User: How does this starting minibinder sit on UPF0237 protein Mtc_0294 from Euryarchaeota?

Target: MAKERAVITVTGVDHPGIIAAITKALADQDVNIEDLSQTIVQGLFTMILIADITDHDLSKLQQTMARVGKKQGVQITVQHEDIFKYMHRV

Starting design: SQEKEELVLSLLQVIEELTQGNFERARDVIIQMIRAGREHIVPLSLLEELLSVVEDMIRVLKAGGPDAEKKLRKLATKAMKLMVQVMKSIAAN

This is the structural model for those sequences.
Amino acid sequence: MAKERAVITVTGVDHPGIIAAITKALADQDVNIEDLSQTIVQGLFTMILIADITDHDLSKLQQTMARVGKKQGVQITVQHEDIFKYMHRV
Amino acid sequence: SQEKEELVLSLLQVIEELTQGNFERARDVIIQMIRAGREHIVPLSLLEELLSVVEDMIRVLKAGGPDAEKKLRKLATKAMKLMVQVMKSIAAN
Repeated sequence: MAKERAVITVTGVDHPGIIAAITKALADQDVNIEDLSQTIVQGLFTMILIADITDHDLSKLQQTMARVGKKQGVQITVQHEDIFKYMHRV
Repeated sequence: SQEKEELVLSLLQVIEELTQGNFERARDVIIQMIRAGREHIVPLSLLEELLSVVEDMIRVLKAGGPDAEKKLRKLATKAMKLMVQVMKSIAAN
């Protein structure tokens, strides 16, 4: 069974609780984080993480992350590793 | 720092261009990151490895064939892991 991964990017004004909100939402959906890095440069929070989305609904995950992003005041994108399979609608 | 901010923005651009299938634009952004001369923040070898992976994606896409999607998936996974390593280097320096 081929493993499926997504890269999740997060950008926005830094504040406490951004990482906690995102990781909790992922954990609630049983989505494993394989790797994560973040930095804060001049008040801009940026995070990139790799999530194991094997057997998960990408569209549902994107909706969940959009809701979390709106609440946290950050932009979150969820992009599947197989770009030919999950092209975005124009 | 200005240098770190520029690197972070460039990395985010690479991610966006790759996910939209604009591999040649992604390649060009990586080349600009290399030309910026920020080896004290991100090792040159790491950016060159990322560039090589993206160039391989371009070659696989142009060649096509029955294995193209499988090869691109493997290359995309490698690119994703390299991009997290780039971000870790930025965060550490």

Expert: Binder helices 1 and 4 lie across the target's strands, covering target V7, T9, T46, I48 and I50. Binder F23, L61 and L72 meet a target helix at I83 and F84. The structures and binding effects described here are plausible, but all are computed rather than measured.

User: Does the binder mutation K88→N reduce binding?

Expert: No, predicted binding holds. Asparagine gives up a salt bridge with target D35 but keeps the backbone hydrogen bond to target S37 and adds another there, which may compensate. The start remains the working design.

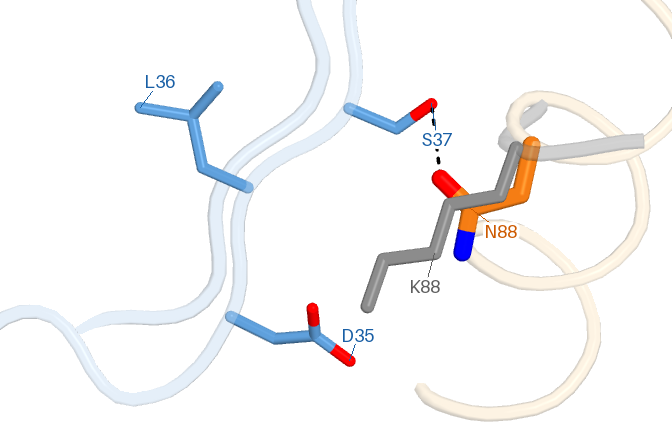
K88→N beside target D35 and S37, with the old side chain gray, the new one orange and target residues blue. These views use one predicted model apiece and draw its polar contacts as dashes; the text follows the consensus of the predictions, so the two can differ.

User: Would dropping M80→E mean missing a better binder?

Expert: No, drop it; predicted binding declines. Methionine touches target R5, A6, V7, I50 and E81. Glutamate loses the first two and brings negative charge near target E81, probably a poor match for this partly hydrophobic patch.

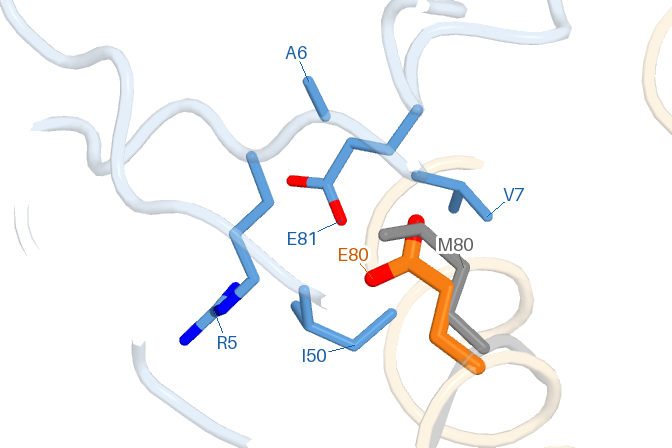
M80→E among target R5, A6, V7, I50 and E81.

User: Classify M87→H: enhancing, neutral or detrimental?

Expert: Strongly enhancing, by prediction. Methionine only packs against the strands, whereas histidine hydrogen-bonds to target S37 and T46 while still touching I48. A polar ring seems to suit these hydroxyl groups. H87 joins the working design.

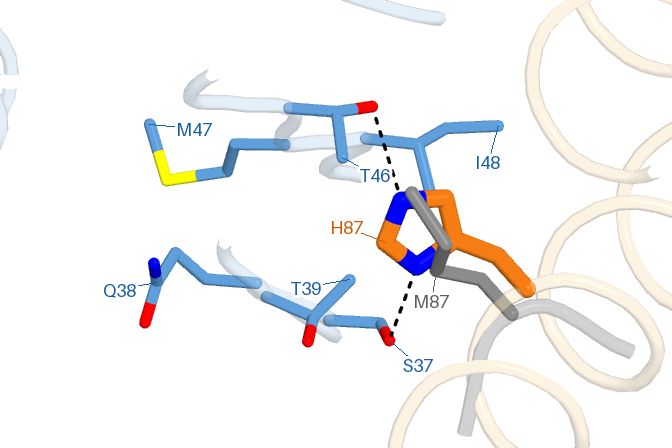
M87→H with target S37, T46 and I48.

User: Assess whether E5→D damages binding.

Expert: It does; modelled binding suffers badly. The shorter aspartate still touches target V41 and even gains a hydrogen bond to Q42. Binder K4 loses contact with target V41, but the contacts don't clearly explain so large a decline.

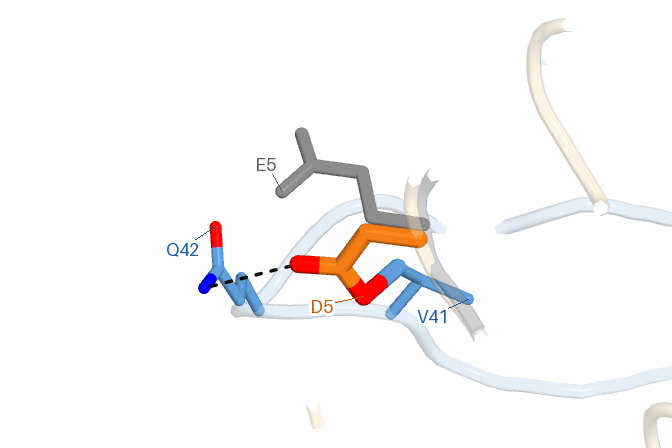
E5→D beside target V41 and Q42.

User: Does T77→Y reduce binding?

Expert: No, it increases predicted binding. Threonine hydrogen-bonds to target E81; tyrosine instead bonds to target E34 and rests against R5. Its long aromatic side chain plausibly supplies both reach and packing surface. Y77 is carried forward.

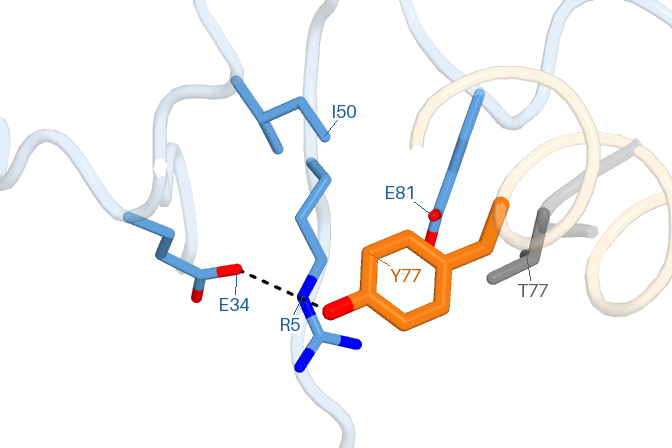
T77→Y with target R5, E34 and E81.

User: If I skip M80→D, do I miss a better binder?

Expert: No, this mutant is expected to bind worse. Aspartate retains target V7 and I50 but loses methionine's packing on R5, A6 and E81. As with glutamate, repulsion from target E81 may contribute.

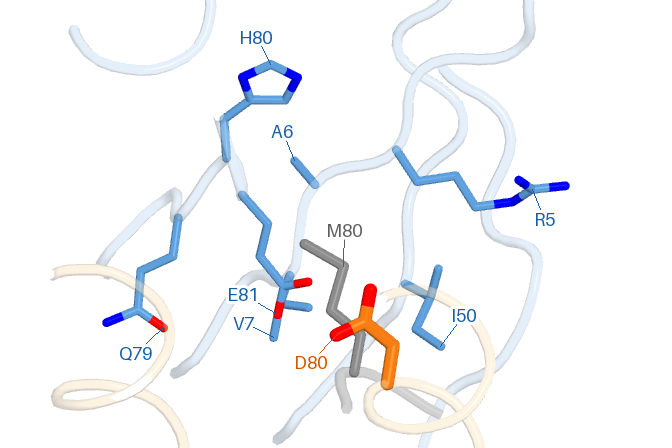
M80→D among target R5, V7, I50 and E81.

User: Is E69→R enhancing, neutral or detrimental?

Expert: Neutral in the predictions. The charge reversal exchanges a salt bridge with target K85 for one with target D82, so this surface apparently accommodates either charge. The working design keeps E69.

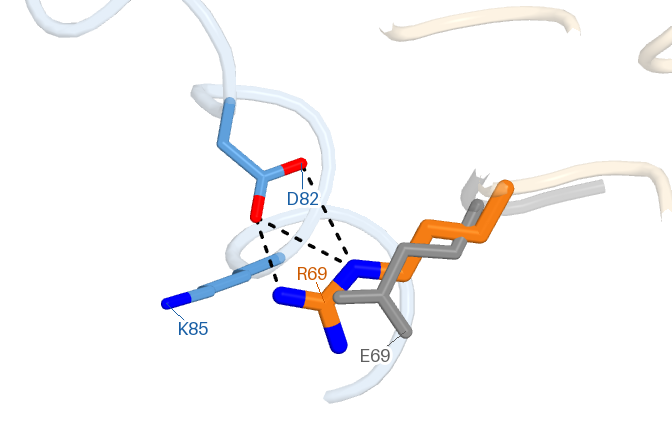
E69→R near target D82 and K85.

User: Assess whether R73→F harms binding.

Expert: It does; computed binding falls sharply. Phenylalanine still lies against target E81 and D82 but cannot form arginine's salt bridge with D82. Binder F23 and A76 also lose contact with target F84. A rigid, nonpolar ring may fit this acidic patch poorly.

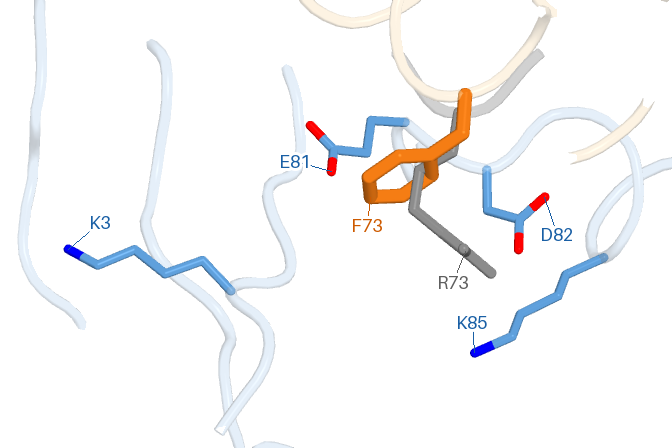
R73→F beside target E81, D82 and K85.

User: Do S1→A, A68→K and Y77→R together reduce binding?

Expert: Yes, predicted binding weakens. Binder A1 meets target Q42, and binder K68 only grazes target F84. Arginine trades tyrosine's contacts with target R5 and E34 for a salt bridge to E81. That trade could be costly, but this mutant doesn't isolate it.

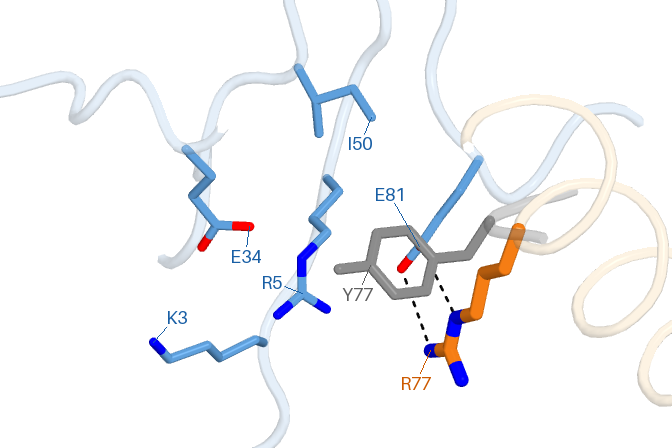
Y77→R with target R5, E34 and E81.

User: I'm tempted to drop F23→A. Would I lose a better binder?

Expert: No, it is predicted to bind about the same. Phenylalanine touches target F84, while alanine touches target M87, suggesting the ring is dispensable here. The working design is unchanged.

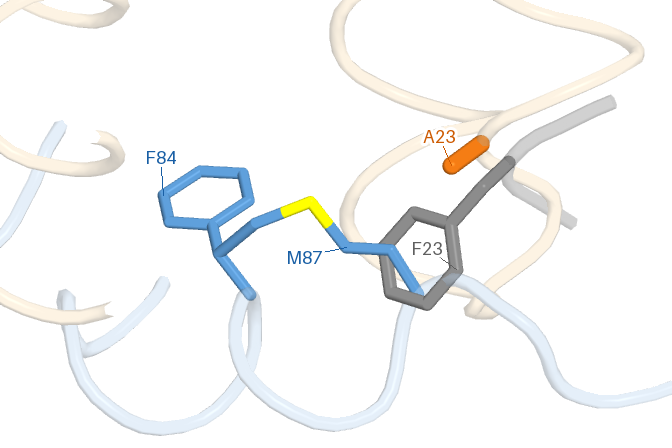
F23→A near target F84 and M87.

User: How would you classify E5→L, T19→G and M83→F together?

Expert: Enhancing, as modelled. Leucine keeps glutamate's contact with target V41 and adds Q42. Glycine gives up most of threonine's contact with target Q79. Phenylalanine settles against target V7, whereas methionine only brushes I48. Added hydrophobic packing may explain the gain, though no single mutation can take the credit. All three enter the working design.

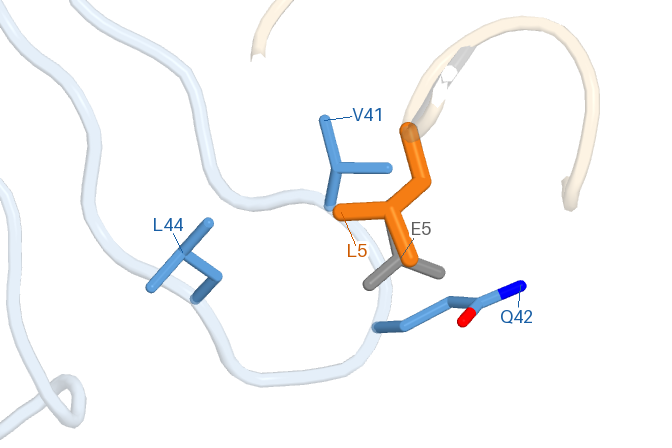
E5→L beside target V41, Q42 and L44.

User: Assess whether combining L18→I, G19→S and L72→W damages binding.

Expert: It doesn't; predicted binding is stable. Isoleucine makes fuller contact with target I83, serine hydrogen-bonds to target Q79, and tryptophan extends from target F84 to I83 and M87. The extra contacts bring no clear benefit, so none of these mutations is kept.

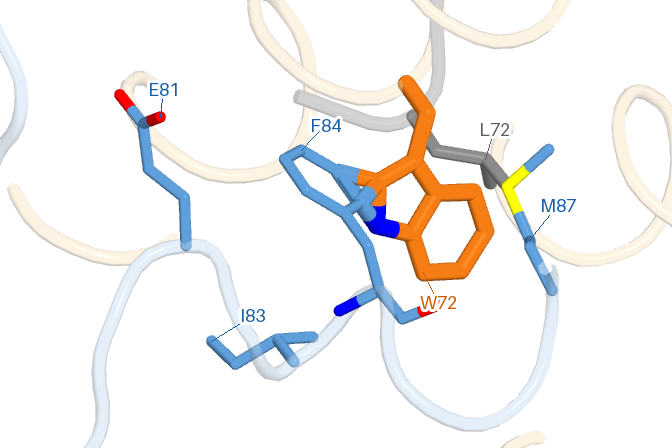
L72→W with target I83, F84 and M87.

User: Do E16→D, E69→D and R73→M together reduce binding?

Expert: No, computed binding holds. Either acid at binder position 16 scarcely reaches target Q79. Binder position 69 shifts from target F84 to a salt bridge with K85, while methionine touches target D82 without arginine's salt bridge. One bridge may offset the other. The working design stays as it is.

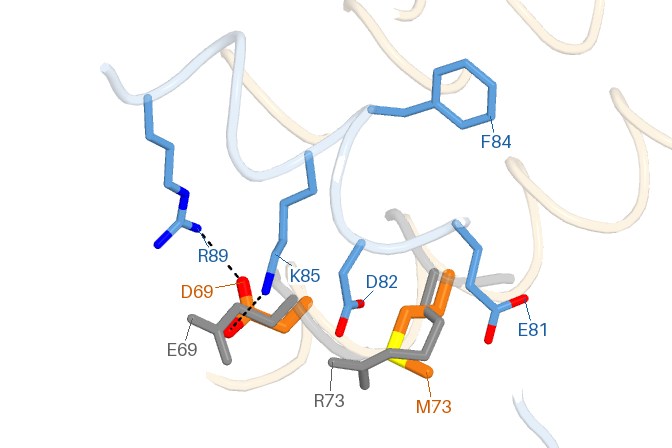
R73→M and E69→D near target D82, F84 and K85.

User: Would leaving out L61→H cost me a better binder?

Expert: No, expected binding is about the same. By this stage binder L61 has no consistent target contact, and histidine makes none either, so leucine stays.

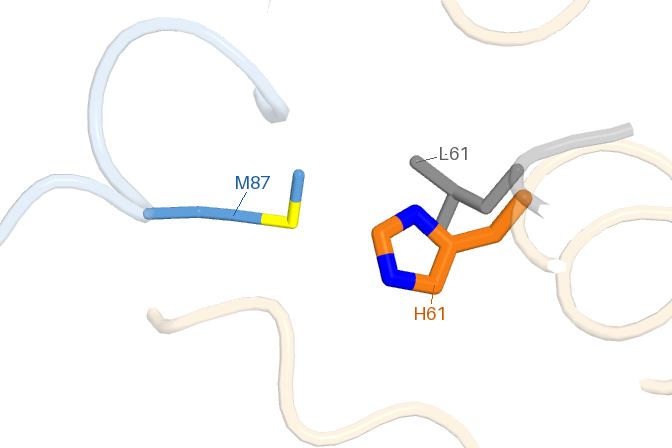
L61→H shown with target M87.

User: Classify the effect of K62→R.

Expert: Neutral, by prediction. This helix 3 mutation preserves the positive charge, and neither side chain reliably reaches the target. It isn't carried forward.

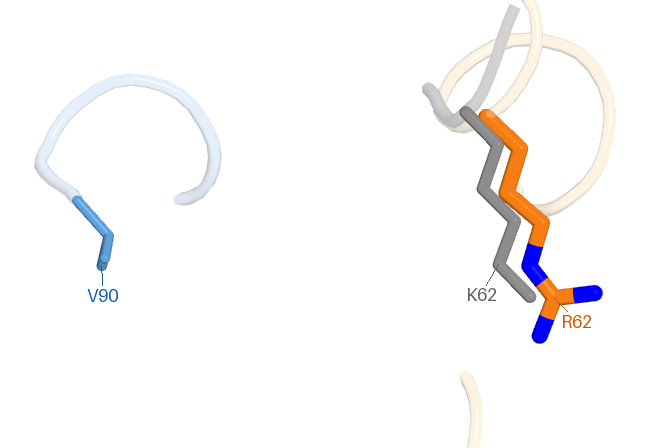
K62→R shown with target V90.

User: Assess whether H87→Y damages binding.

Expert: It does; predicted binding suffers greatly. Tyrosine hydrogen-bonds to target T46 and the backbone of T39, T46 and M47, but loses histidine's bond to S37. Binder S1, L11 and F23 also lose contacts, suggesting that the larger ring disturbs the wider fit.

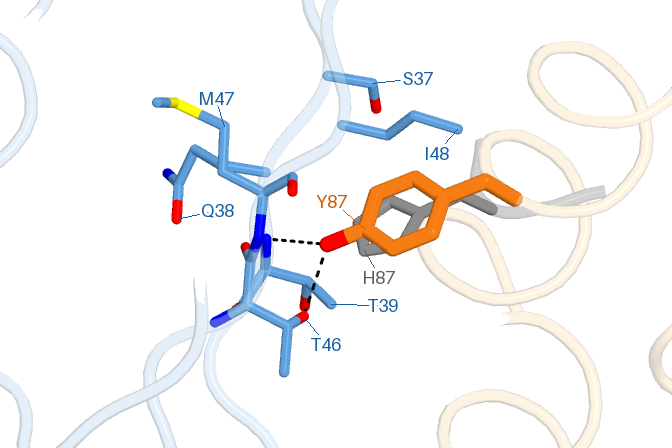
H87→Y among target S37, T39, T46 and M47.

User: Do E69→W, M80→Q and H87→Q together reduce binding?

Expert: Yes, modelled binding is far weaker. Tryptophan keeps target F84 and adds H88, but binder Q80 loses methionine's contacts with target R5, A6 and E81. Binder Q87 hydrogen-bonds to target T46 but, unlike histidine, not to S37. Either loss could matter; their effects aren't separated.

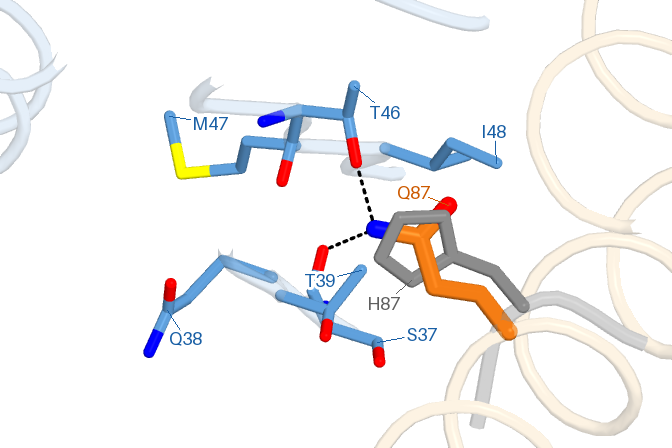
H87→Q with target S37, T46 and I48.

User: Which design comes out best overall?

Expert: The working design carrying E5→L, T19→G, T77→Y, M83→F and M87→H. It is predicted to bind far better than the start, and its interface is modelled with confidence.

Final design: SQEKLELVLSLLQVIEELGQGNFERARDVIIQMIRAGREHIVPLSLLEELLSVVEDMIRVLKAGGPDAEKKLRKLAYKAMKLFVQVHKSIAAN

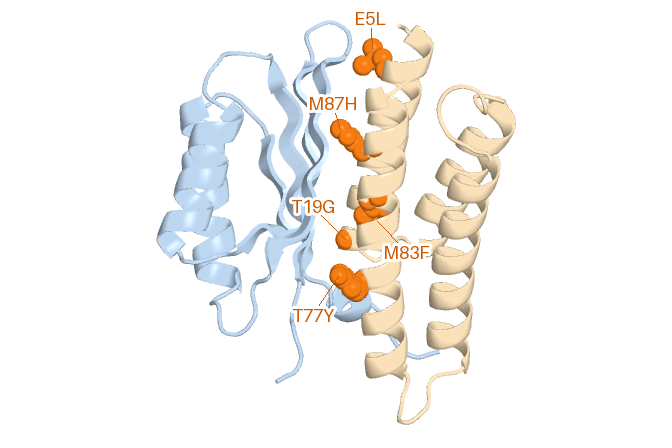
The whole final complex, with the target pale blue, the binder pale orange and side chains that differ from the start as orange spheres.

User: What does this target want from a binder?

Expert: The predictions favor a helix 4 that combines hydrophobic packing with well-placed polar groups. Histidine at binder position 87 has the strongest support, and among the residues tried there it alone hydrogen-bonds to both target S37 and T46. Binder M80 covers target V7 and I50, binder Y77 reaches target R5 and E34, and binder R73 pairs with target D82. Hydrophobic L5 and F83 on the binder, facing target V41 and V7, are favored as a set with G19.

The predictions argue against acids at binder position 80, aspartate at 5, phenylalanine at 73 and tyrosine at 87. Binder positions 23, 61, 62, 69 and 88 tolerate the single mutations tried. Extra contacts alone don't ensure better predicted binding; the side chain's size and charge also appear to need to suit the site.